Target, the copper chaperone CopZ from Bacillales: MNETLKVQGMSCGHCVNAVESSVGGLQGVSSVKVDLEKGEVAVEYDTSKTSLDKIQETIEDQGYDVV

Starting minibinder: SRRERIRLRFRLERRRAIRELRRAFPRHAAAIDGFVQVVHANPEGVEIADVLRKEREVEDSVRARGEAHLLPELRRIFEEFRRKLERFLFLIRQ

Predicted structure:
């Protein structure tokens, strides 16, 4: 499954690392790509192992807003 | 269960505190990430001294950037978070 999330509050390269590490650590996530300029997080994931809601919660736990 | 509600409440309070930090201090992400790592690693067993050390690193970052006028706001956010963390630790260890 490929989805792109709009994410507010990401302002630097360290923010990319926090999102990629936390989301990439979820079971069933195979790809995480952060586009700081667009404020987007593109994810590839296995819907039998995780969900878009779980991915969104993980990003929000890092202190960013998913819109 | 009562424990699940206590954990959920703290998770939401922690999320709010981190969001407030990132919004108010956008140029201090590296130091904030250190704080975030400590408060996520083992929330039920975290040492308050480790949290305070990471808070000081954020304060040092703010001073180093010449933004000392923002320290009262930073301290307010940290003090509010510590109250919630201490309440969480008290409740979860019962």
């Amino acid at each position: 499954m490929n989805e792109t999330l709009k994410v507010q509050g990401m302002s630097c390269g360290h923010c990319v690392n926090a999102v990629e590490s936390s989301v990439g650590g979820l079971q069933g996530v195979s790809s995480v790509k952060v586009d700081l300029e667009k404020g987007e997080v593109a994810v590839e994931y296995d819907t039998s192992k995780t969900s878009l809601d779980k991915i969104q919660e993980t990003i929000e736990d890092q202190g960013y807003d998913v819109v | 269960s009562r424990r699940e509600r206590i954990r959920l409440r703290f998770r939401l309070e922690r999320r709010r505190a981190i969001r407030e930090l990132r919004r108010a201090f956008p140029r201090h992400a590296a130091a904030i990430d250190g704080f975030v790592q400590v408060v996520h690693a083992n929330p039920e067993g975290v040492e308050i001294a480790d949290v305070l050390r990471k808070e000081r690193e954020v304060e040092d970052s703010v001073r180093a950037r010449g933004e000392a006028h923002l320290l009262p706001e930073l301290r307010r956010i940290f003090e509010e978070f510590r109250r919630k963390l201490e309440r969480f630790l008290f409740l979860i260890r019962q």

All structures and binding outcomes described here are predicted by computation, not measured in a laboratory.

## Trial 1: His40

Does p.His40Asn make the starting design bind the target better?

Prediction: Yes, binding improves greatly. On binder helix 2, both histidine and asparagine hydrogen-bond to the backbone of target Asp61. Elsewhere, binder Ala29 replaces Ala30 against target His14, and binder Arg22 loses contact with target Gly63. The smaller amide may make the same bond with a better fit. This variant becomes the parent, the best design so far, on which the next swap is made.

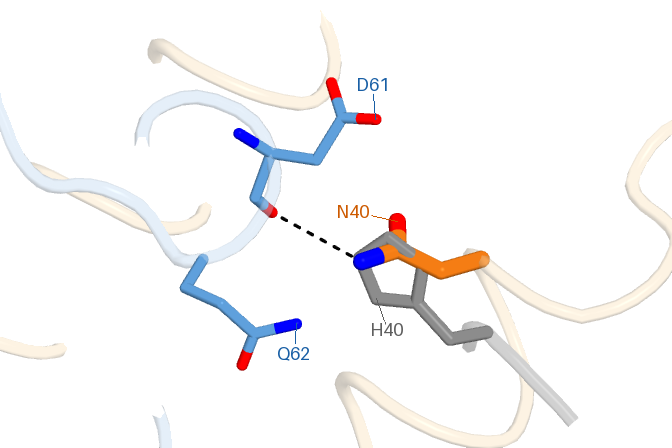
The p.His40Asn swap, with the old side chain in gray, the new one in orange, and target Asp61 and Gln62 in blue. Here and below, any dashes link polar atoms that lie close in one sampled model; some don't hold up in repeat predictions, and the text doesn't count them.

## Trial 2: Asp33

Would the parent lose grip on the target with p.Asp33Gln?

Prediction: No, its grip would tighten. The aspartate on binder helix 2 only grazes target His14 and Ala18. Glutamine rests against Ala18 and hydrogen-bonds to target Gln62, probably helped by its extra reach and neutral amide. The swap is kept.

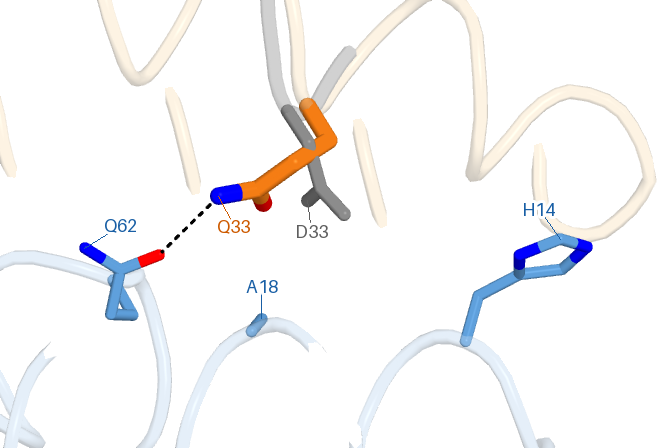
The p.Asp33Gln swap with target His14, Ala18 and Gln62.

## Trial 3: Arg11

Does p.Arg11His help, hurt or make no difference?

Prediction: It hurts badly. On binder helix 1, Arg11 forms salt bridges with target Glu57 and Asp61. Histidine, shorter and mostly uncharged, offers only a hydrogen bond to Asp61, apparently a poor substitute at this acidic patch. The parent stands.

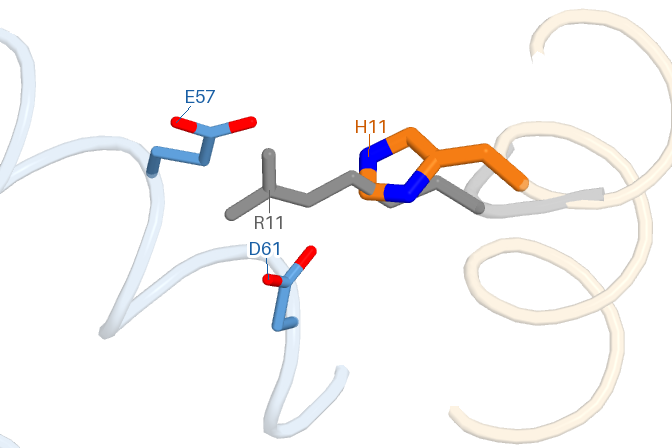
The p.Arg11His swap with target Glu57 and Asp61.

## Trial 4: Arg11

Is the p.Arg11Asn variant worse at binding than the parent?

Prediction: Yes, much worse. Asparagine gives up the salt bridges to target Glu57 and Asp61 and finds no lasting contact. Binder Arg14 pairs with Asp61 instead, which seems not to compensate. Arg11 stays.

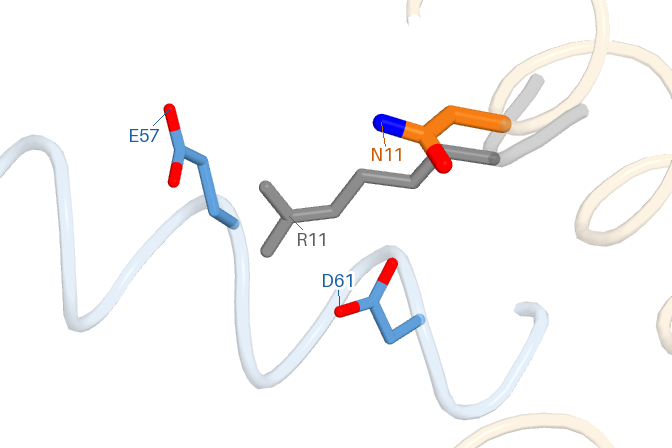
The p.Arg11Asn swap with target Glu57 and Asp61.

## Trial 5: Arg15

Is p.Arg15His likely to reinforce the interaction?

Prediction: Yes, it is likely reinforced. Arginine on binder helix 1 lies against target Glu60 and Asp61, forming salt bridges with them. Histidine instead hydrogen-bonds to the Glu60 backbone and to target Asp65, and nestles against target Glu60, Gly63, Tyr64 and Asp65. Binder Arg14 takes over the bridge to Asp61. A close fit to the target loop, with Asp61 still paired, may explain the gain. His15 joins the parent.

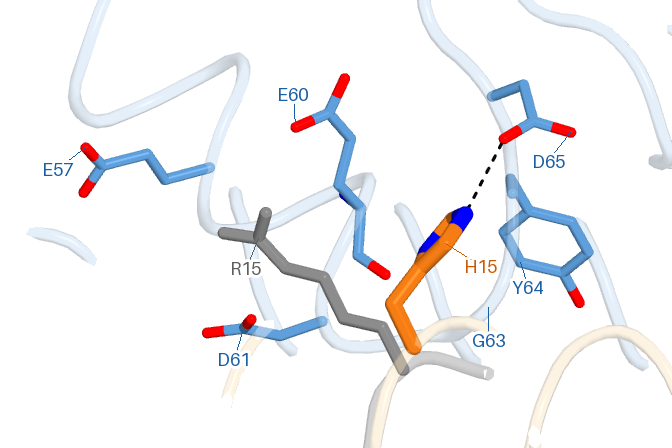
The p.Arg15His swap with target Glu57, Glu60, Asp61, Gly63, Tyr64 and Asp65.

## Trial 6: Val36

Is it correct that the p.Val36Asn variant outperforms the parent in binding?

Prediction: No, it falls far short. Valine on binder helix 2 only brushes target Asp61 and Gln62. The variant cannot be placed reliably, so contacts do not explain the loss, though asparagine's poor suitability for helices may contribute. Val36 stays.

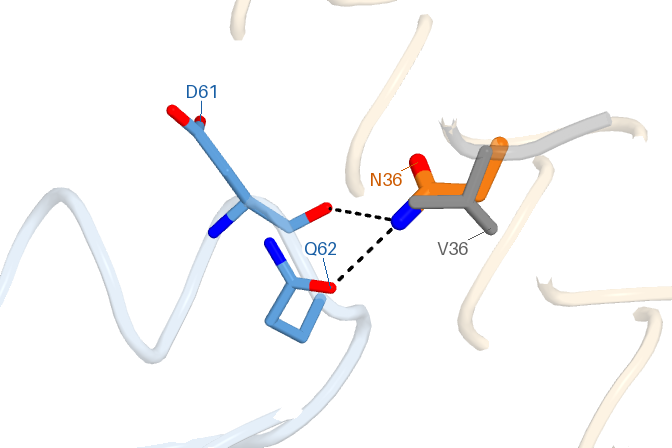
The p.Val36Asn swap with target Asp61 and Gln62.

## Trial 7: His15

Does p.His15Met improve binding?

Prediction: No, binding drops sharply. Methionine still touches target Glu60 but loses histidine's hydrogen bonds and its contact with the target loop. Binder Arg11 shifts from target Glu57 to Glu60, and binder Arg14 releases target Asp61. A flexible, nonpolar chain seems unable to replace the polar ring. The parent is unchanged.

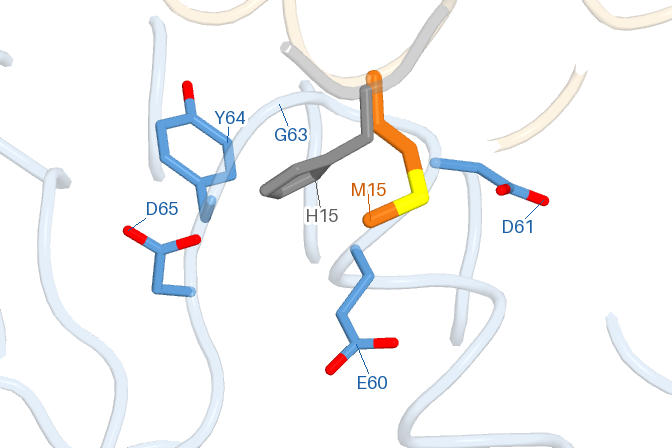
The p.His15Met swap with target Glu60, Asp61, Gly63, Tyr64 and Asp65.

## Trial 8: Ile18

Would p.Ile18Met loosen the binder's grip?

Prediction: Yes, greatly. Isoleucine on binder helix 1 sits against target Gly63, whereas methionine only skims target Asp61, Gln62 and Gly63. Binder His15 also loses target Tyr64, although binder Ala30 now meets target His14. Glycine leaves its backbone exposed, and the branched isoleucine probably covers it better. Ile18 stays.

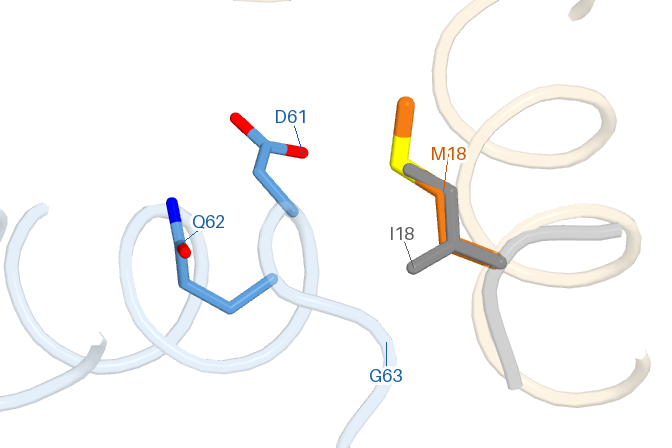
The p.Ile18Met swap with target Asp61, Gln62 and Gly63.

## Trial 9: Arg11

Is p.Arg11Lys helpful, harmful or neutral?

Prediction: Harmful. Lysine keeps the contact and salt bridge with target Glu57 but drops the bridge to target Asp61, while binder Arg22 gains a hydrogen bond to target Gln62. Charge alone seems insufficient, since arginine's broad tip can span both acids. The swap is set aside.

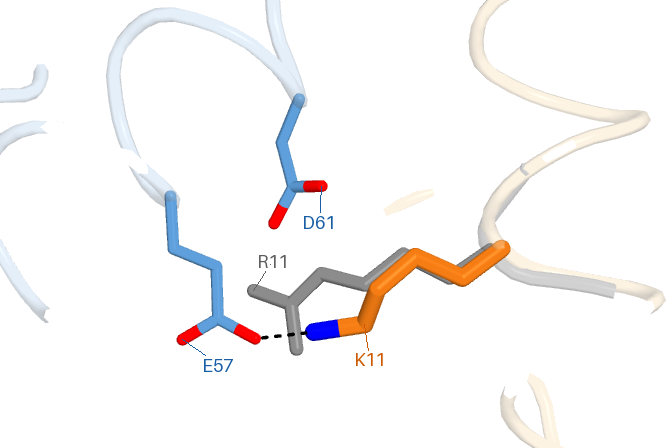
The p.Arg11Lys swap with target Glu57 and Asp61.

## Trial 10: Arg14

Does the p.Arg14Tyr variant bind less well than the parent?

Prediction: Yes, far less well. Arg14 on binder helix 1 forms a salt bridge with target Asp61, which neutral tyrosine cannot do. That is a plausible cause, but the variant's modelled position is too uncertain to show its contacts. Arg14 stays.

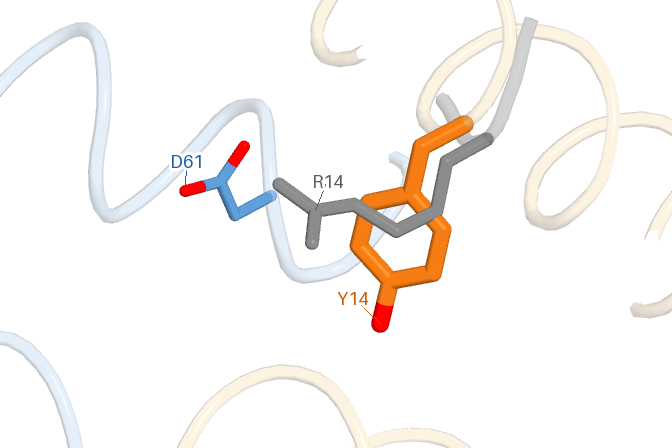
The p.Arg14Tyr swap with target Asp61.

## Trial 11: Asn40

Is the interaction likely to be strengthened by p.Asn40Asp?

Prediction: No, it is likely to be severely undermined. Asparagine hydrogen-bonds to the backbone of target Asp61, and no dependable arrangement emerges with aspartate. Although similar in size, aspartate lacks the amide hydrogen-bond donor and brings negative charge to an acidic surface; either could be responsible. The parent keeps Asn40.

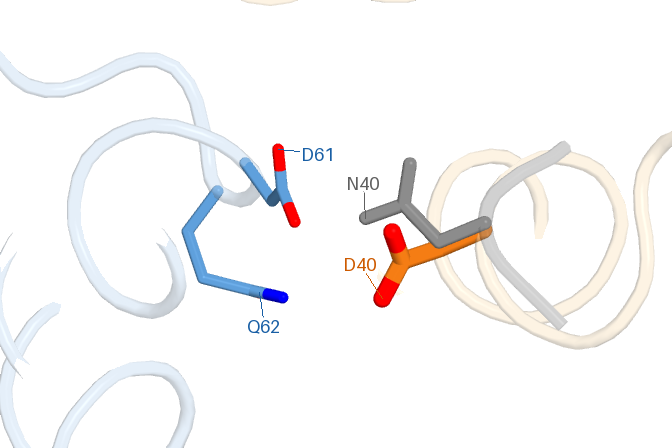
The p.Asn40Asp swap with target Asp61 and Gln62.

## Trial 12: Arg23

Is it fair to say that the p.Arg23Asn variant outbinds the parent?

Prediction: No, it underperforms. Arg23 on binder helix 1 forms a salt bridge with target Asp65, whereas asparagine makes no stable contact. The bridge from binder Arg14 to target Asp61 also disappears. Lost charge pairing probably accounts for the decline, and the parent stands.

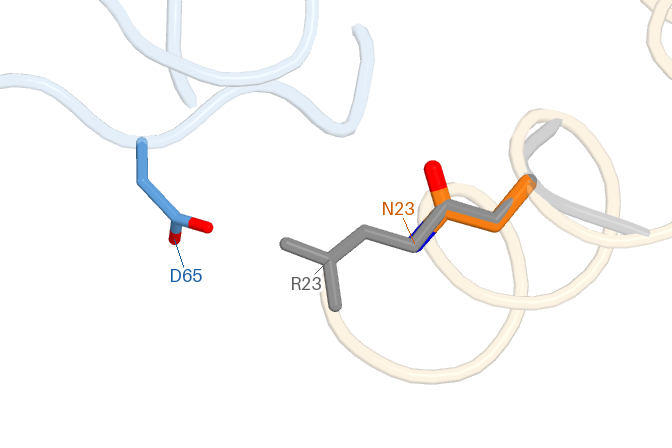
The p.Arg23Asn swap with target Asp65.

## Trial 13: His15

Does the binder hold the target better with p.His15Ile?

Prediction: No, it binds much worse. Isoleucine touches target Glu60 and Asp61, without histidine's hydrogen bonds or loop contacts. Binder Arg11 moves from target Glu57 to Glu60, and binder Arg14 and Ile18 lose target Asp61 and Gly63, respectively. A new hydrogen bond from binder Arg22 to target Gln62 seems too little to offset this. His15 stays.

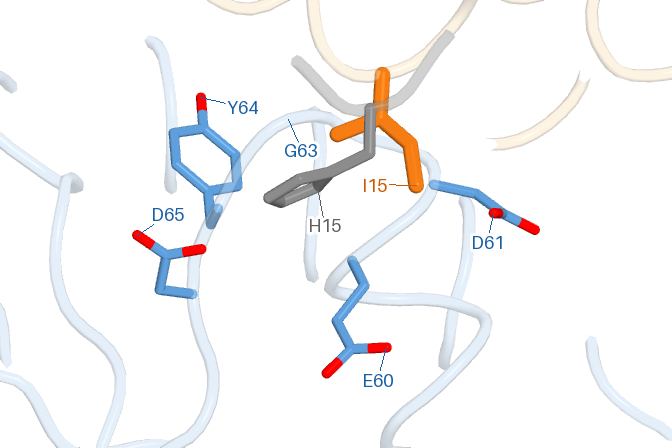
The p.His15Ile swap with target Glu60, Asp61, Gly63, Tyr64 and Asp65.

## Trial 14: Arg14

If p.Arg14Ala were made, would the binder lose grip?

Prediction: Yes, a great deal. Alanine removes the salt bridge to target Asp61 and makes no persistent contact. With both a small and a bulky neutral replacement faring poorly, arginine's charge and reach appear to matter. The swap is dropped.

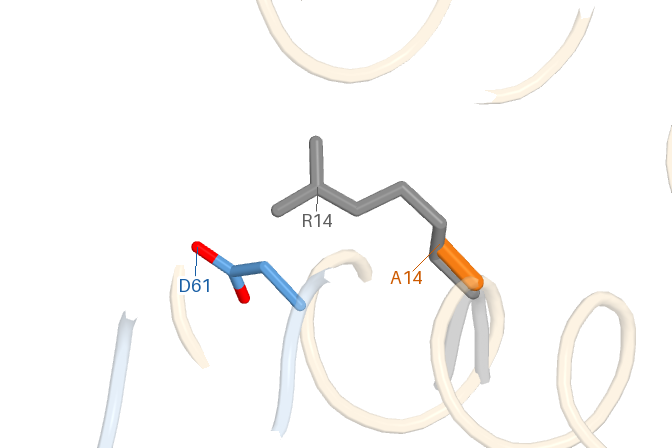
The p.Arg14Ala swap with target Asp61.

## Trial 15: Ala29

How does p.Ala29Val rate: helps, hurts or neutral?

Prediction: It hurts. On binder helix 2, either residue leans on target His14. With valine, binder Arg22 gains a hydrogen bond to target Gln62, but binder Arg14 loses its bridge to target Asp61. Extra bulk may shift the binder, though the local contacts give no clear cause. Ala29 stays.

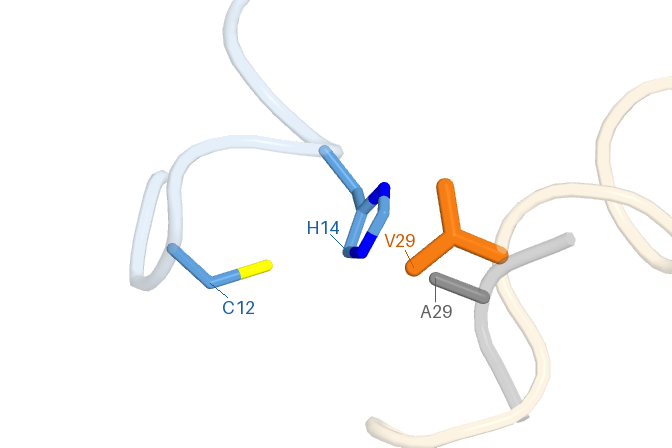
The p.Ala29Val swap with target Cys12 and His14.

## Trial 16: Arg19

Is the p.Arg19Val variant a poorer binder than the parent?

Prediction: Yes, it is poorer. Valine on binder helix 1 preserves arginine's contact with target Gly63 but not its salt bridge to target Asp65. Binder His15 also slips off Gly63. Packing alone appears insufficient here, and the parent is retained.

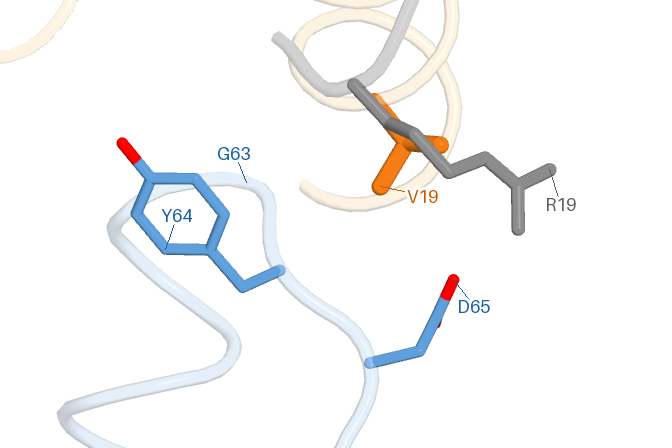
The p.Arg19Val swap with target Gly63, Tyr64 and Asp65.

## Trial 17: Arg22

Should p.Arg22Trp be expected to reinforce the interaction?

Prediction: No, it is likely to weaken it greatly. Arg22 on binder helix 1 hydrogen-bonds to the target's Gln62 backbone and to Tyr64, which it also lies against. Tryptophan keeps the backbone bond and touches target Gly63 and Tyr64, but loses the hydrogen bond to Tyr64. Binder Arg19 leaves Gly63 and binder Gln33 loses its bond to Gln62, suggesting that the large ring disturbs its neighbours. Arg22 stays.

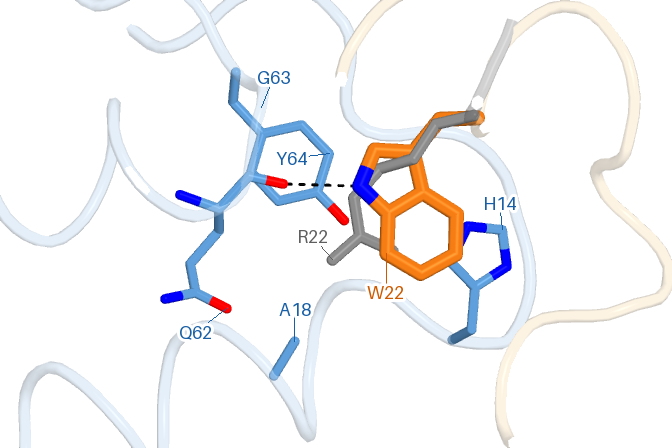
The p.Arg22Trp swap with target His14, Ala18, Gln62, Gly63 and Tyr64.

## Trial 18: Arg11

Is it true that the p.Arg11Tyr variant surpasses the parent in binding?

Prediction: No, it trails by a wide margin. Tyrosine forfeits the salt bridges to target Glu57 and Asp61 and settles on no other target residue. As with histidine and asparagine, the missing positive charge is the likely cause. The parent stands.

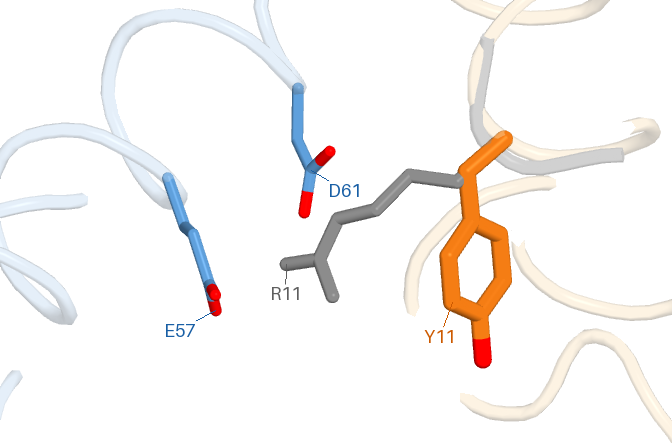
The p.Arg11Tyr swap with target Glu57 and Asp61.

## What CopZ wants from a binder

The best design carries p.Arg15His/p.Asp33Gln/p.His40Asn and is predicted to bind far better than the start, with a confidently modelled interface.

Final sequence: SRRERIRLRFRLERHRAIRELRRAFPRHAAAIQGFVQVVNANPEGVEIADVLRKEREVEDSVRARGEAHLLPELRRIFEEFRRKLERFLFLIRQ

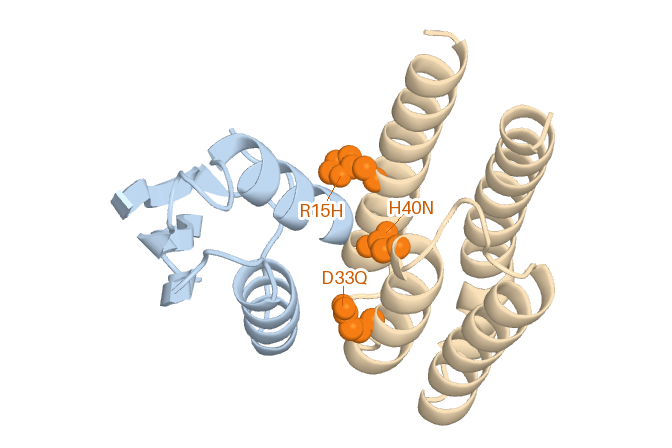
The final complex, with the target in pale blue, the binder in pale orange and the side chains that differ from the start as orange spheres.

On binder helix 1, the predictions favor arginines facing the target's acids: Arg11 for Glu57 and Asp61, Arg14 for Asp61, and Arg19 and Arg23 for Asp65. Along the target's Gly63 to Asp65 loop, shape and hydrogen bonding also seem important. Binder position 15 does better with histidine than with arginine, branched Ile18 covers target Gly63, and binder Arg22 bonds to target Gln62 and Tyr64.

On binder helix 2, they favor neutral amides, Gln33 for target Gln62 and Asn40 for the target's Asp61 backbone, with a small Ala29 against target His14 and valine retained at binder position 36. In the binder, they argue against neutral replacements for the interface arginines, lysine at 11, nonpolar chains at 15, methionine at 18, added bulk at 29, asparagine at 36, and aspartate at 33 or 40.